# Designing a minibinder against a bacterial cupin domain

The target was a bacterial cupin type-2 domain-containing protein.

Target sequence: MKTITTLLLSLFSLLVYSQEFVGEFNKVRPDSAFENIHIHQISTNPNSTTFAIWVKNKVKIHKHVNHVEHIYITQGEGRFQLGSTTYHIEPGDLIIVPEDTWHGVSVTSDVPLRVISIQTPEFNGIDRIFKD

Starting binder sequence: VSEEEYRKYYEELKRFNERTQRAWIDPDAKPWTPEEYQRLLDELIEIYAQLVRYAKDPKKKAAYERILRRLREQRQQ

Backbone model:
């Protein structure tokens, strides 16, 4: 009786802690100390990859040849280059980076920039092409 | 058997992405040479080919096939 109940509770607990539910994103924290960039993969599947990203100083100009990136700013401020245009960014801003588009950011706030980044389709680590 | 092999290749994808992502985070990272990039692209194509082979879920298999097709097109450029 207890063994069956424990197993059912364990299986239910695993389903409840699925990556499909994150909760309050503004409470997500980096899981280690970092110098400039910390990236945490929240979820991935063949259609999309979702990251939490923290930036203290800057992200060098790069592009994704085969992915569209949606970037939602949840903390911090900066100067975001999108193609040939630079924007001031702050919490609540949404940026949509088309495929094959140069982009980067310089952080201007004392607190790190924190973003949710969604890449479509599933992201791979070689689809970051640096300008330099 | 099939599920076991699917998980194996999914773990290979995870390790591939961790390895290549580290180059982005490393302040001393240099751009891949064209030859290095081509080898990485070939490795990634092989991983997705195996995911297509072993995925049981038709929707997941179809999504992997779209990714694989796109990667092969990229390799031809």
């Amino acid at each position: 009786m207890k063994t069956i109940t424990t197993l059912l509770l364990s299986l239910f607990s695993l389903l409840v802690y699925s990556q499909e539910f994150v909760g309050e994103f503004n409470k997500v924290r980096p899981d280690s100390a970092f110098e400039n960039i910390h990236i945490h993969q929240i979820s991935t599947n063949p259609n999309s990859t979702t990251f939490a990203i923290w930036v203290k100083n800057k992200v060098k100009i790069h592009k994704h040849v085969n992915h569209v990136e949606h970037i939602y700013i949840t903390q911090g401020e900066g100067r975001f280059q999108l193609g040939s245009t630079t924007y001031h960014i702050e919490p609540g801003d949404l940026i949509i980076v088309p495929e094959d588009t140069w982009h980067g950011v310089s952080v201007t706030s004392d607190v790190p920039l924190r973003v949710i980044s969604i890449q479509t389709p599933e992201f791979n680590g070689i689809d970051r092409i640096f300008k330099d | 058997v099939s599920e076991e092999e699917y998980r194996k290749y999914y773990e290979e994808l995870k390790r591939f992405n961790e390895r290549t992502q580290r180059a982005w985070i490393d302040p001393d990272a240099k751009p891949w040479t064209p030859e290095e990039y081509q080898r990485l692209l070939d490795e990634l194509i092989e991983i997705y080919a195996q995911l297509v082979r072993y995925a049981k879920d038709p929707k997941k298999k179809a999504a992997y096939e779209r990714i694989l097709r796109r990667l092969r097109e990229q390799r031809q450029q």

All structures and outcomes here were computed predictions, not laboratory measurements.

## Contact sites on helices 1 and 3

Trial 1 made the replacements Arg15Gln, Trp24Ala and Gln74Arg in the starting binder. Arg15 had no stable contact, Trp24 lay against the target's Ile37, Ile39, Val59, Arg128 and Phe130, and Gln74 hydrogen-bonded to the target's Asn66. The variant was predicted to bind worse. Ala24 reached only Arg128, and Arg74 traded the hydrogen bond for contact with the target's Val65. Removing a large ring from a mostly hydrophobic patch was the likeliest cost, though it was not tested alone.

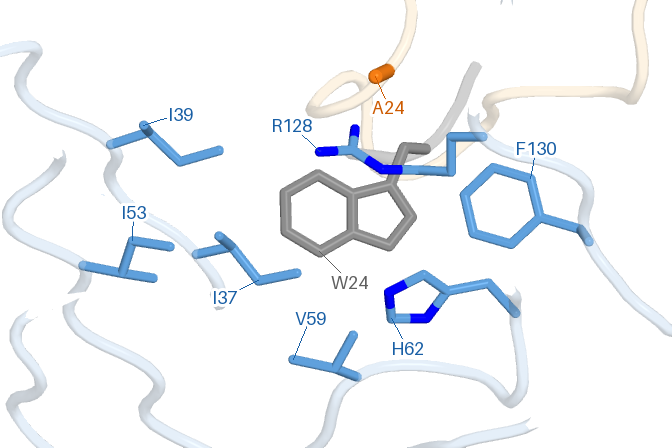
Trp24Ala, with the old side chain in gray, the new one in orange and target residues, including Ile37, Ile39, Val59, Arg128 and Phe130, in blue. In every panel, a dashed line is a polar contact in that particular model; the text goes by what most predictions agree on, which may be fewer bonds.

Trial 2 tested Lys60Met in helix 3, where the lysine rested on the target's Pro46. This was expected to help, and the variant became the current lead. Methionine touched the same proline, so the contacts alone did not explain the gain. An uncharged, flexible chain may have suited the nonpolar ring better.

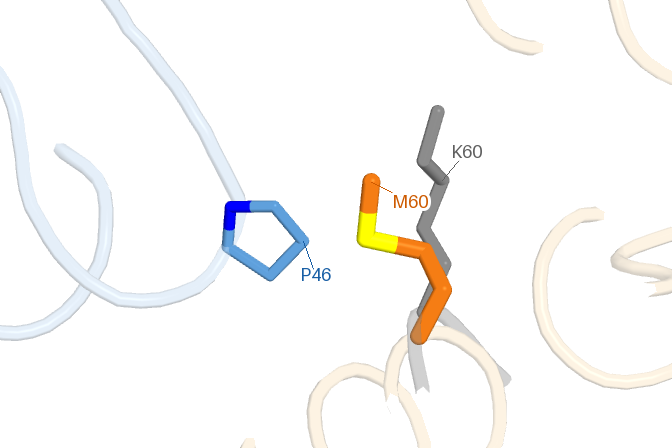
Lys60Met beside the target's Pro46.

Trial 3 combined Gln21Tyr and Gln74Asp. Gln21 had touched the target's Ile39 and Phe123, and Gln74 had bonded to its Asn66. Predicted binding was worse than for the current lead. Tyr21 stayed on Ile39 and hydrogen-bonded to its backbone but left Phe123, while Asp74 kept the Asn66 bond. Either the lost contact or the new charge could have been responsible.

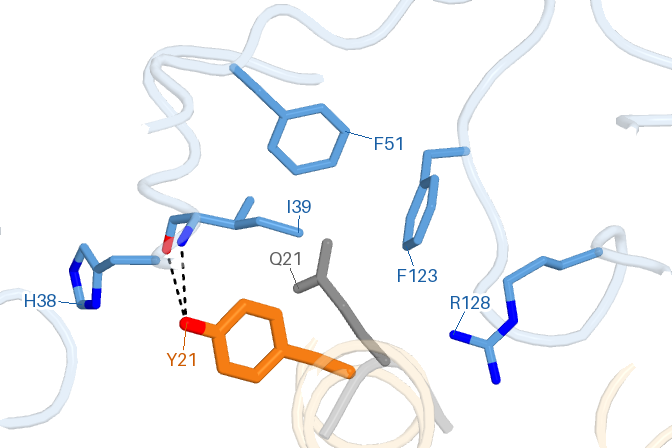
Gln21Tyr with the target's His38, Ile39, Phe51, Phe123 and Arg128.

## Around the target's Pro46

Trial 4 introduced Leu13Arg, Met60Tyr and Ala63Leu. Leu13 only grazed the target's Glu122, while Met60 and Ala63 sat on Pro46. Together the replacements were expected to hurt. Arg13 formed a salt bridge with Glu122, both larger helix 3 residues kept Pro46, and Leu63 also reached the target's Asn47. However, the binder shifted, and helix 1 lost contacts with the target's Phe123, Ile39 and Val59. Extra bulk near the proline may have displaced it.

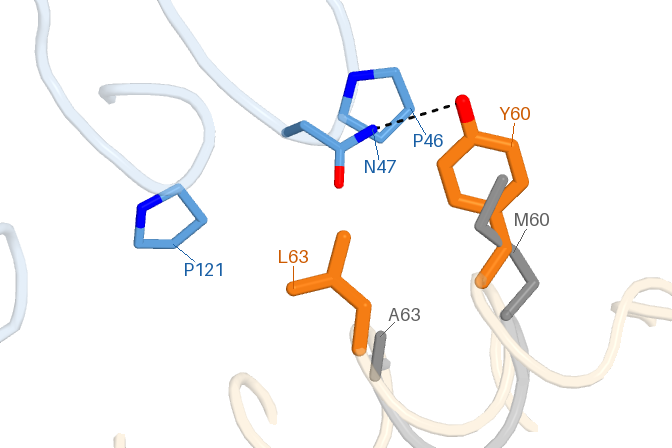
Ala63Leu and Met60Tyr near the target's Pro46, Asn47 and Pro121, with the old binder overlaid on the new pose.

Trial 5 changed only Ile67Met, at another residue lying on Pro46. This design was predicted to bind worse. Met67 touched the target's Pro121 instead, suggesting that branched isoleucine fitted Pro46 better than a longer, unbranched chain.

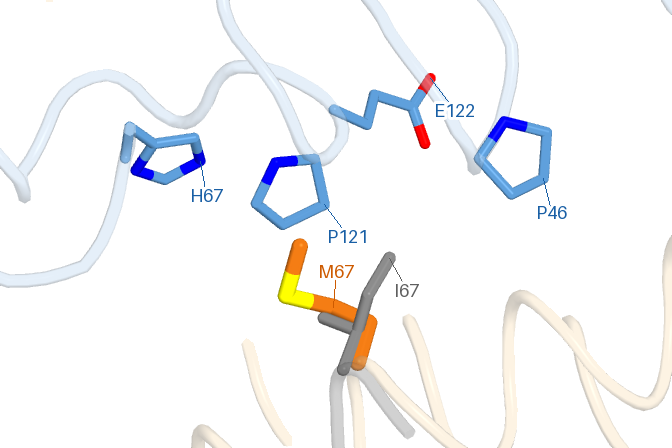
Ile67Met among the target's Pro46, His67, Pro121 and Glu122.

## The target's loop from Glu122 to Ile126 and its surroundings

Trial 6 brought together Gln21Arg, Trp32Tyr and Met60Arg. Gln21 had contacted the target's Ile39 and Phe123, Trp32 had brushed Gly125 and Ile126, and Met60 had covered Pro46. The prediction was for worse binding. In a shifted pose, Arg21 gained a salt bridge to the target's Glu122 and hydrogen bonds to Gln41 and the Phe123 backbone, and Tyr32 settled on Ile126. But Arg60 held no stable contact, and the binder's Asn17 lost its bonds to the loop backbone. These losses apparently outweighed the gains.

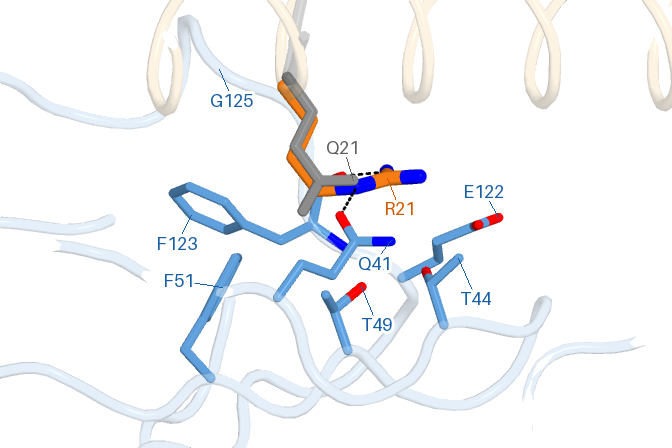
Gln21Arg near the target's Gln41, Thr44, Phe51, Glu122 and Phe123, with the old binder overlaid on the new pose.

Trial 7 paired Asn17Gln with Gln21Tyr. Asn17 had hydrogen-bonded to the backbone of the target's Phe123 and Gly125, and Gln21 had touched Ile39 and Phe123. The pair was expected to hurt greatly. Tyr21 kept both neighbors, but Gln17 retained only the Phe123 bond, and the binder's Trp24 left the target's Val59. Glutamine's extra methylene may have carried the amide out of position.

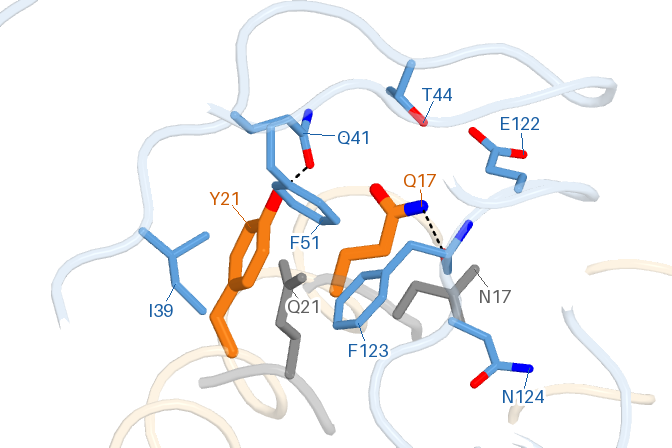
Gln21Tyr and Asn17Gln with target residues including Ile39, Phe51, Phe123 and Asn124.

Trial 8 tried Ile25His and Tyr37Phe. Ile25 had lain on the target's strand residues Ile37 and Ile39, and Tyr37, in helix 2, on Ile126. The result was predicted to bind worse. Phe37 kept its contact, whereas His25 gave up both packing contacts for a hydrogen bond to the Ile37 backbone. That looked like a poor exchange on a nonpolar surface.

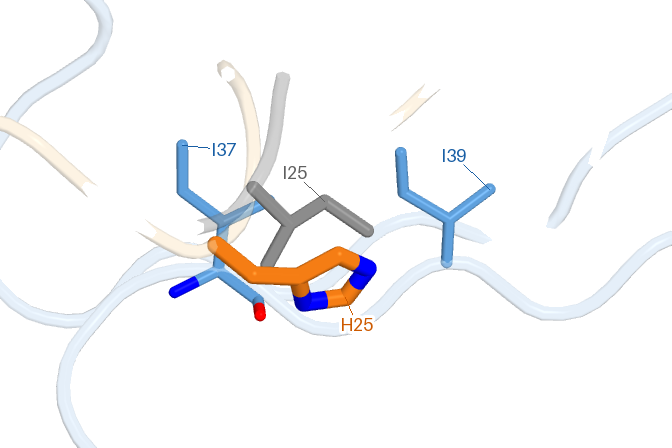
Ile25His beside the target's Ile37 and Ile39.

In trial 9, Phe16Met and Ala63Leu altered residues resting on the target's Ile126 and Pro46, respectively. These were expected to hurt. Met16 found no lasting partner, Leu63 added the target's Asn47, and the binder moved, breaking Asn17's bonds to the loop. Both designs containing Leu63 had shifted, hinting at crowding, although losing the Phe16 ring could also have mattered.

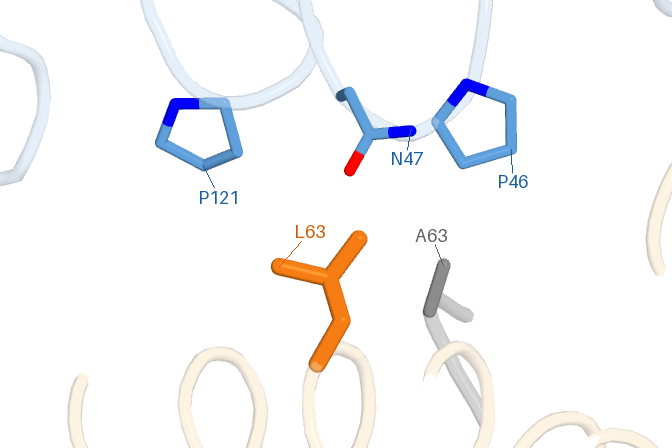
Ala63Leu near the target's Pro46, Asn47 and Pro121.

Trial 10 tested Asn17Ser alone, replacing the amide that bonded to the target's Phe123 and Gly125 backbone. The serine variant was predicted to bind worse. Ser17 merely touched the target's Asn124, and the binder's Gln21 lost Phe123. With serine shorter and glutamine longer, asparagine seemed to have the reach this site needed.

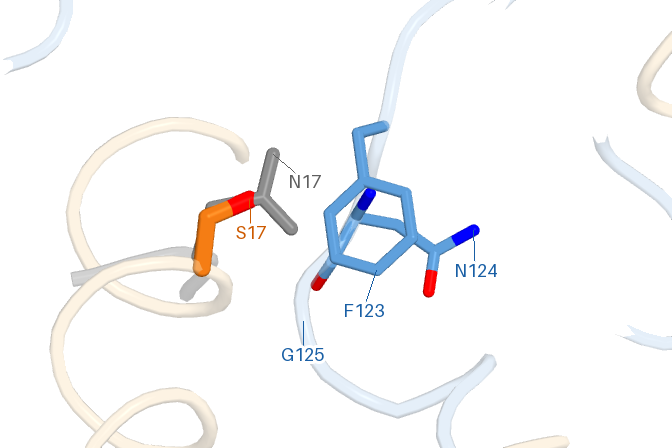
Asn17Ser beside the target's Phe123, Asn124 and Gly125.

Trial 11 combined Leu13Ala, Asn17Ala and Leu44Met. Leu13 had lightly touched the target's Glu122, Asn17 had bonded to the loop backbone, and Leu44 had rested on Asn124 and Ile126. Predicted binding was far worse. The complex could not be modelled reliably, so no new contacts could be read. Losing the Asn17 amide was a plausible contributor, given trial 10.

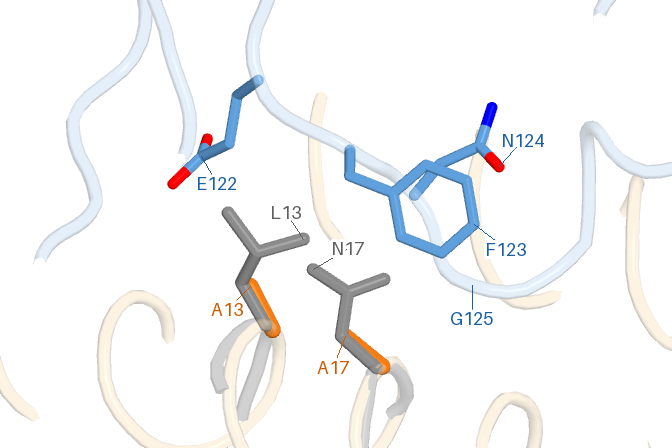
Asn17Ala and Leu13Ala with the target's Glu122, Phe123, Asn124 and Gly125.

Trial 12 made Tyr37Phe and Ile67Val, at residues touching the target's Ile126 and Pro46, respectively. The combination was expected to hurt. Phe37 stayed on Ile126, but the shorter Val67 scarcely reached Pro46. As in trial 5, weaker packing on the proline was a likely cause, though the missing tyrosine hydroxyl could not be excluded.

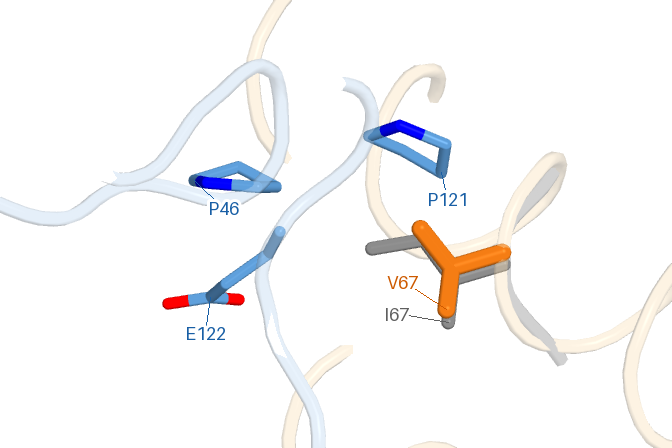
Ile67Val near the target's Pro46, Pro121 and Glu122.

## Helix 1, its following loop and the target's strands

Trial 13 introduced Gln21Tyr, Arg22Gln and Tyr48Lys. Gln21 had touched the target's Ile39 and Phe123, Arg22 had no stable partner, and Tyr48 had hydrogen-bonded to Glu122. This design was predicted to bind better, and it became the current lead with all three replacements.

The binder took a new pose. Tyr21 nestled among the target's Ile39, Phe51, Ile53, His64 and Phe123 and hydrogen-bonded to Glu69 and Gln119, a setting suited to an aromatic ring with a polar tip. Gln22 bonded to the target's Ile37 backbone, and Lys48 formed a salt bridge with Glu122. Asn17 gave up its bonds to the loop backbone. Tyr21 had not reached this pocket in trials 3 or 7, so its fit probably depended on the accompanying replacements.

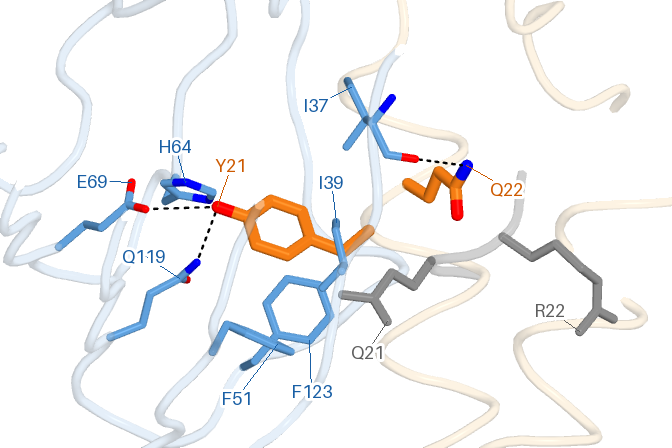
Gln21Tyr and Arg22Gln with target residues including Ile37, Phe51, His64, Glu69 and Gln119.

Trial 14 tested Gln22Tyr and Ile25Met. Gln22 had bonded to the target's Ile37, while Ile25 had touched Ile37, Ile39, Val59 and His62 and made a backbone hydrogen bond with the target's Lys60. Predicted binding was about the same, and the current lead stayed. Tyr22 lost the hydrogen bond but covered Ile37 and Ile39. Met25 exchanged His62 for Ile53 and kept the backbone bond, while the binder's Asp26 lost its contacts. Gains and losses may have balanced.

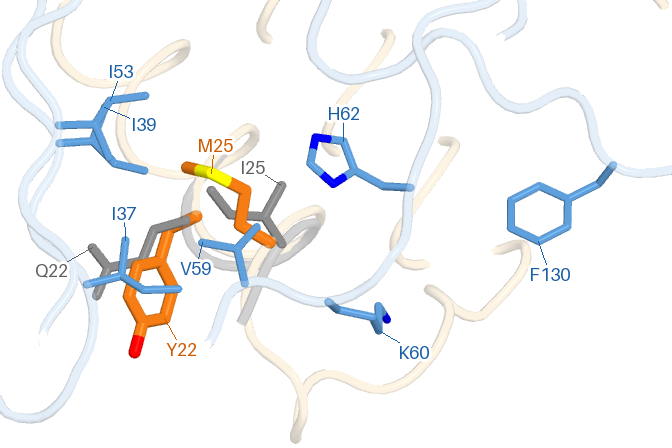
Ile25Met and Gln22Tyr with target residues including Ile37, Ile39, Ile53, Val59 and His62.

Trial 15 combined Glu18Gln, Ile25Asp and Asp26Glu. Glu18 had lain along the target's Ile39, His40 and Gln41, bonding to the Gln41 backbone but sitting near the like-charged Asp31. Ile25 had occupied its hydrophobic patch, and Asp26 had bonded to the target's Asn36 and touched Ile37. The set was expected to hurt badly. Gln18 made only faint contact, Glu26 none that lasted, and Asp25 left Ile39, Val59 and His62 to bond with Asn36 and Ile37. Tyr21 also lost the target's His64 and Glu69. A carboxylate was probably ill suited to the patch, though the other replacements may have contributed.

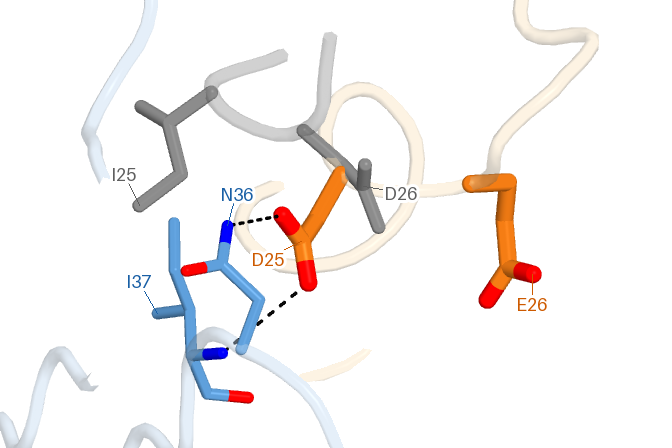
Ile25Asp and Asp26Glu near the target's Asn36 and Ile37, with the old binder overlaid on the new pose.

Trial 16 made two loop replacements, Asp26Ser and Trp32Met. Asp26 had contacted the target's Asn36 and Ile37, and Trp32 its Ile126. The pair was expected to help, and both were kept. Ser26 only skimmed the target's Ile37 and Lys60, Met32 touched both Ile126 and Arg128, and the binder's Trp24 gained the target's His64 and Phe123. Smaller loop residues may have let Trp24 settle deeper, but neither was tested separately.

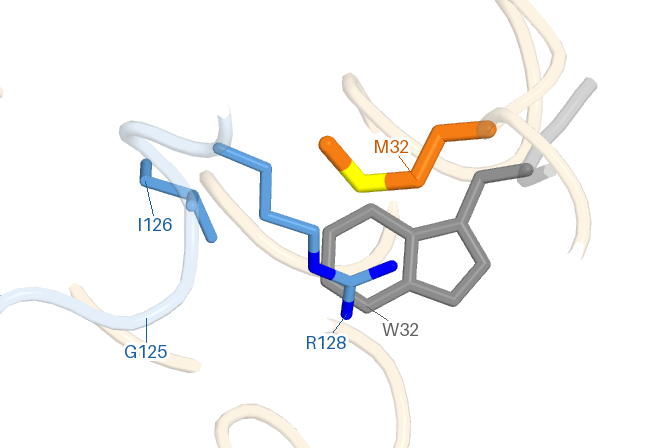
Trp32Met beside the target's Gly125, Ile126 and Arg128.

## The interface as a whole

The best design came from trial 16 and carried Gln21Tyr, Arg22Gln, Asp26Ser, Trp32Met, Tyr48Lys and Lys60Met. It was predicted to bind far better than the starting design, with a confidently modelled interface.

Final binder sequence: VSEEEYRKYYEELKRFNERTYQAWISPDAKPMTPEEYQRLLDELIEIKAQLVRYAKDPKMKAAYERILRRLREQRQQ

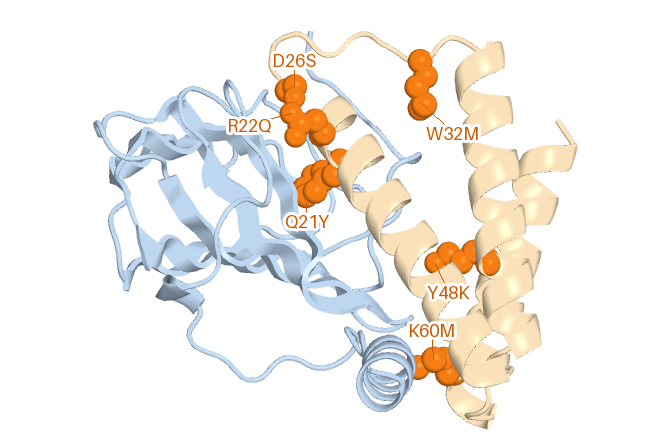
The final complex, with the target in pale blue, the binder in pale orange and side chains that differ from the start as orange spheres.

The predictions favored an interface centered on helix 1: tyrosine at binder position 21 to reach the target's Glu69 and Gln119, tryptophan at 24 against His62, His64, Phe123 and Phe130, and isoleucine or perhaps methionine at 25 against Ile37, Ile39 and Val59. Asparagine was preferred at 17, although its alternatives were tried only in the earlier pose.

Around this core, the favored design covered the target's Ile126 with Phe16, Met32, Tyr37, Leu41 and Leu44, and its Pro46 with Met60, Ala63, Tyr64 and Ile67. Gln22 met the target's Ile37 backbone, Lys48 paired with its Glu122, and a small serine sat at binder position 26.

The predictions argued against replacing Asn17 or Ile67 and, less firmly because the replacements came in groups, against shrinking Trp24, placing polar residues at 25, or putting bulkier residues at 60 and 63. New salt bridges and hydrogen bonds did not guarantee better predicted binding, and the pocket for Tyr21 was reached only by a combination of replacements.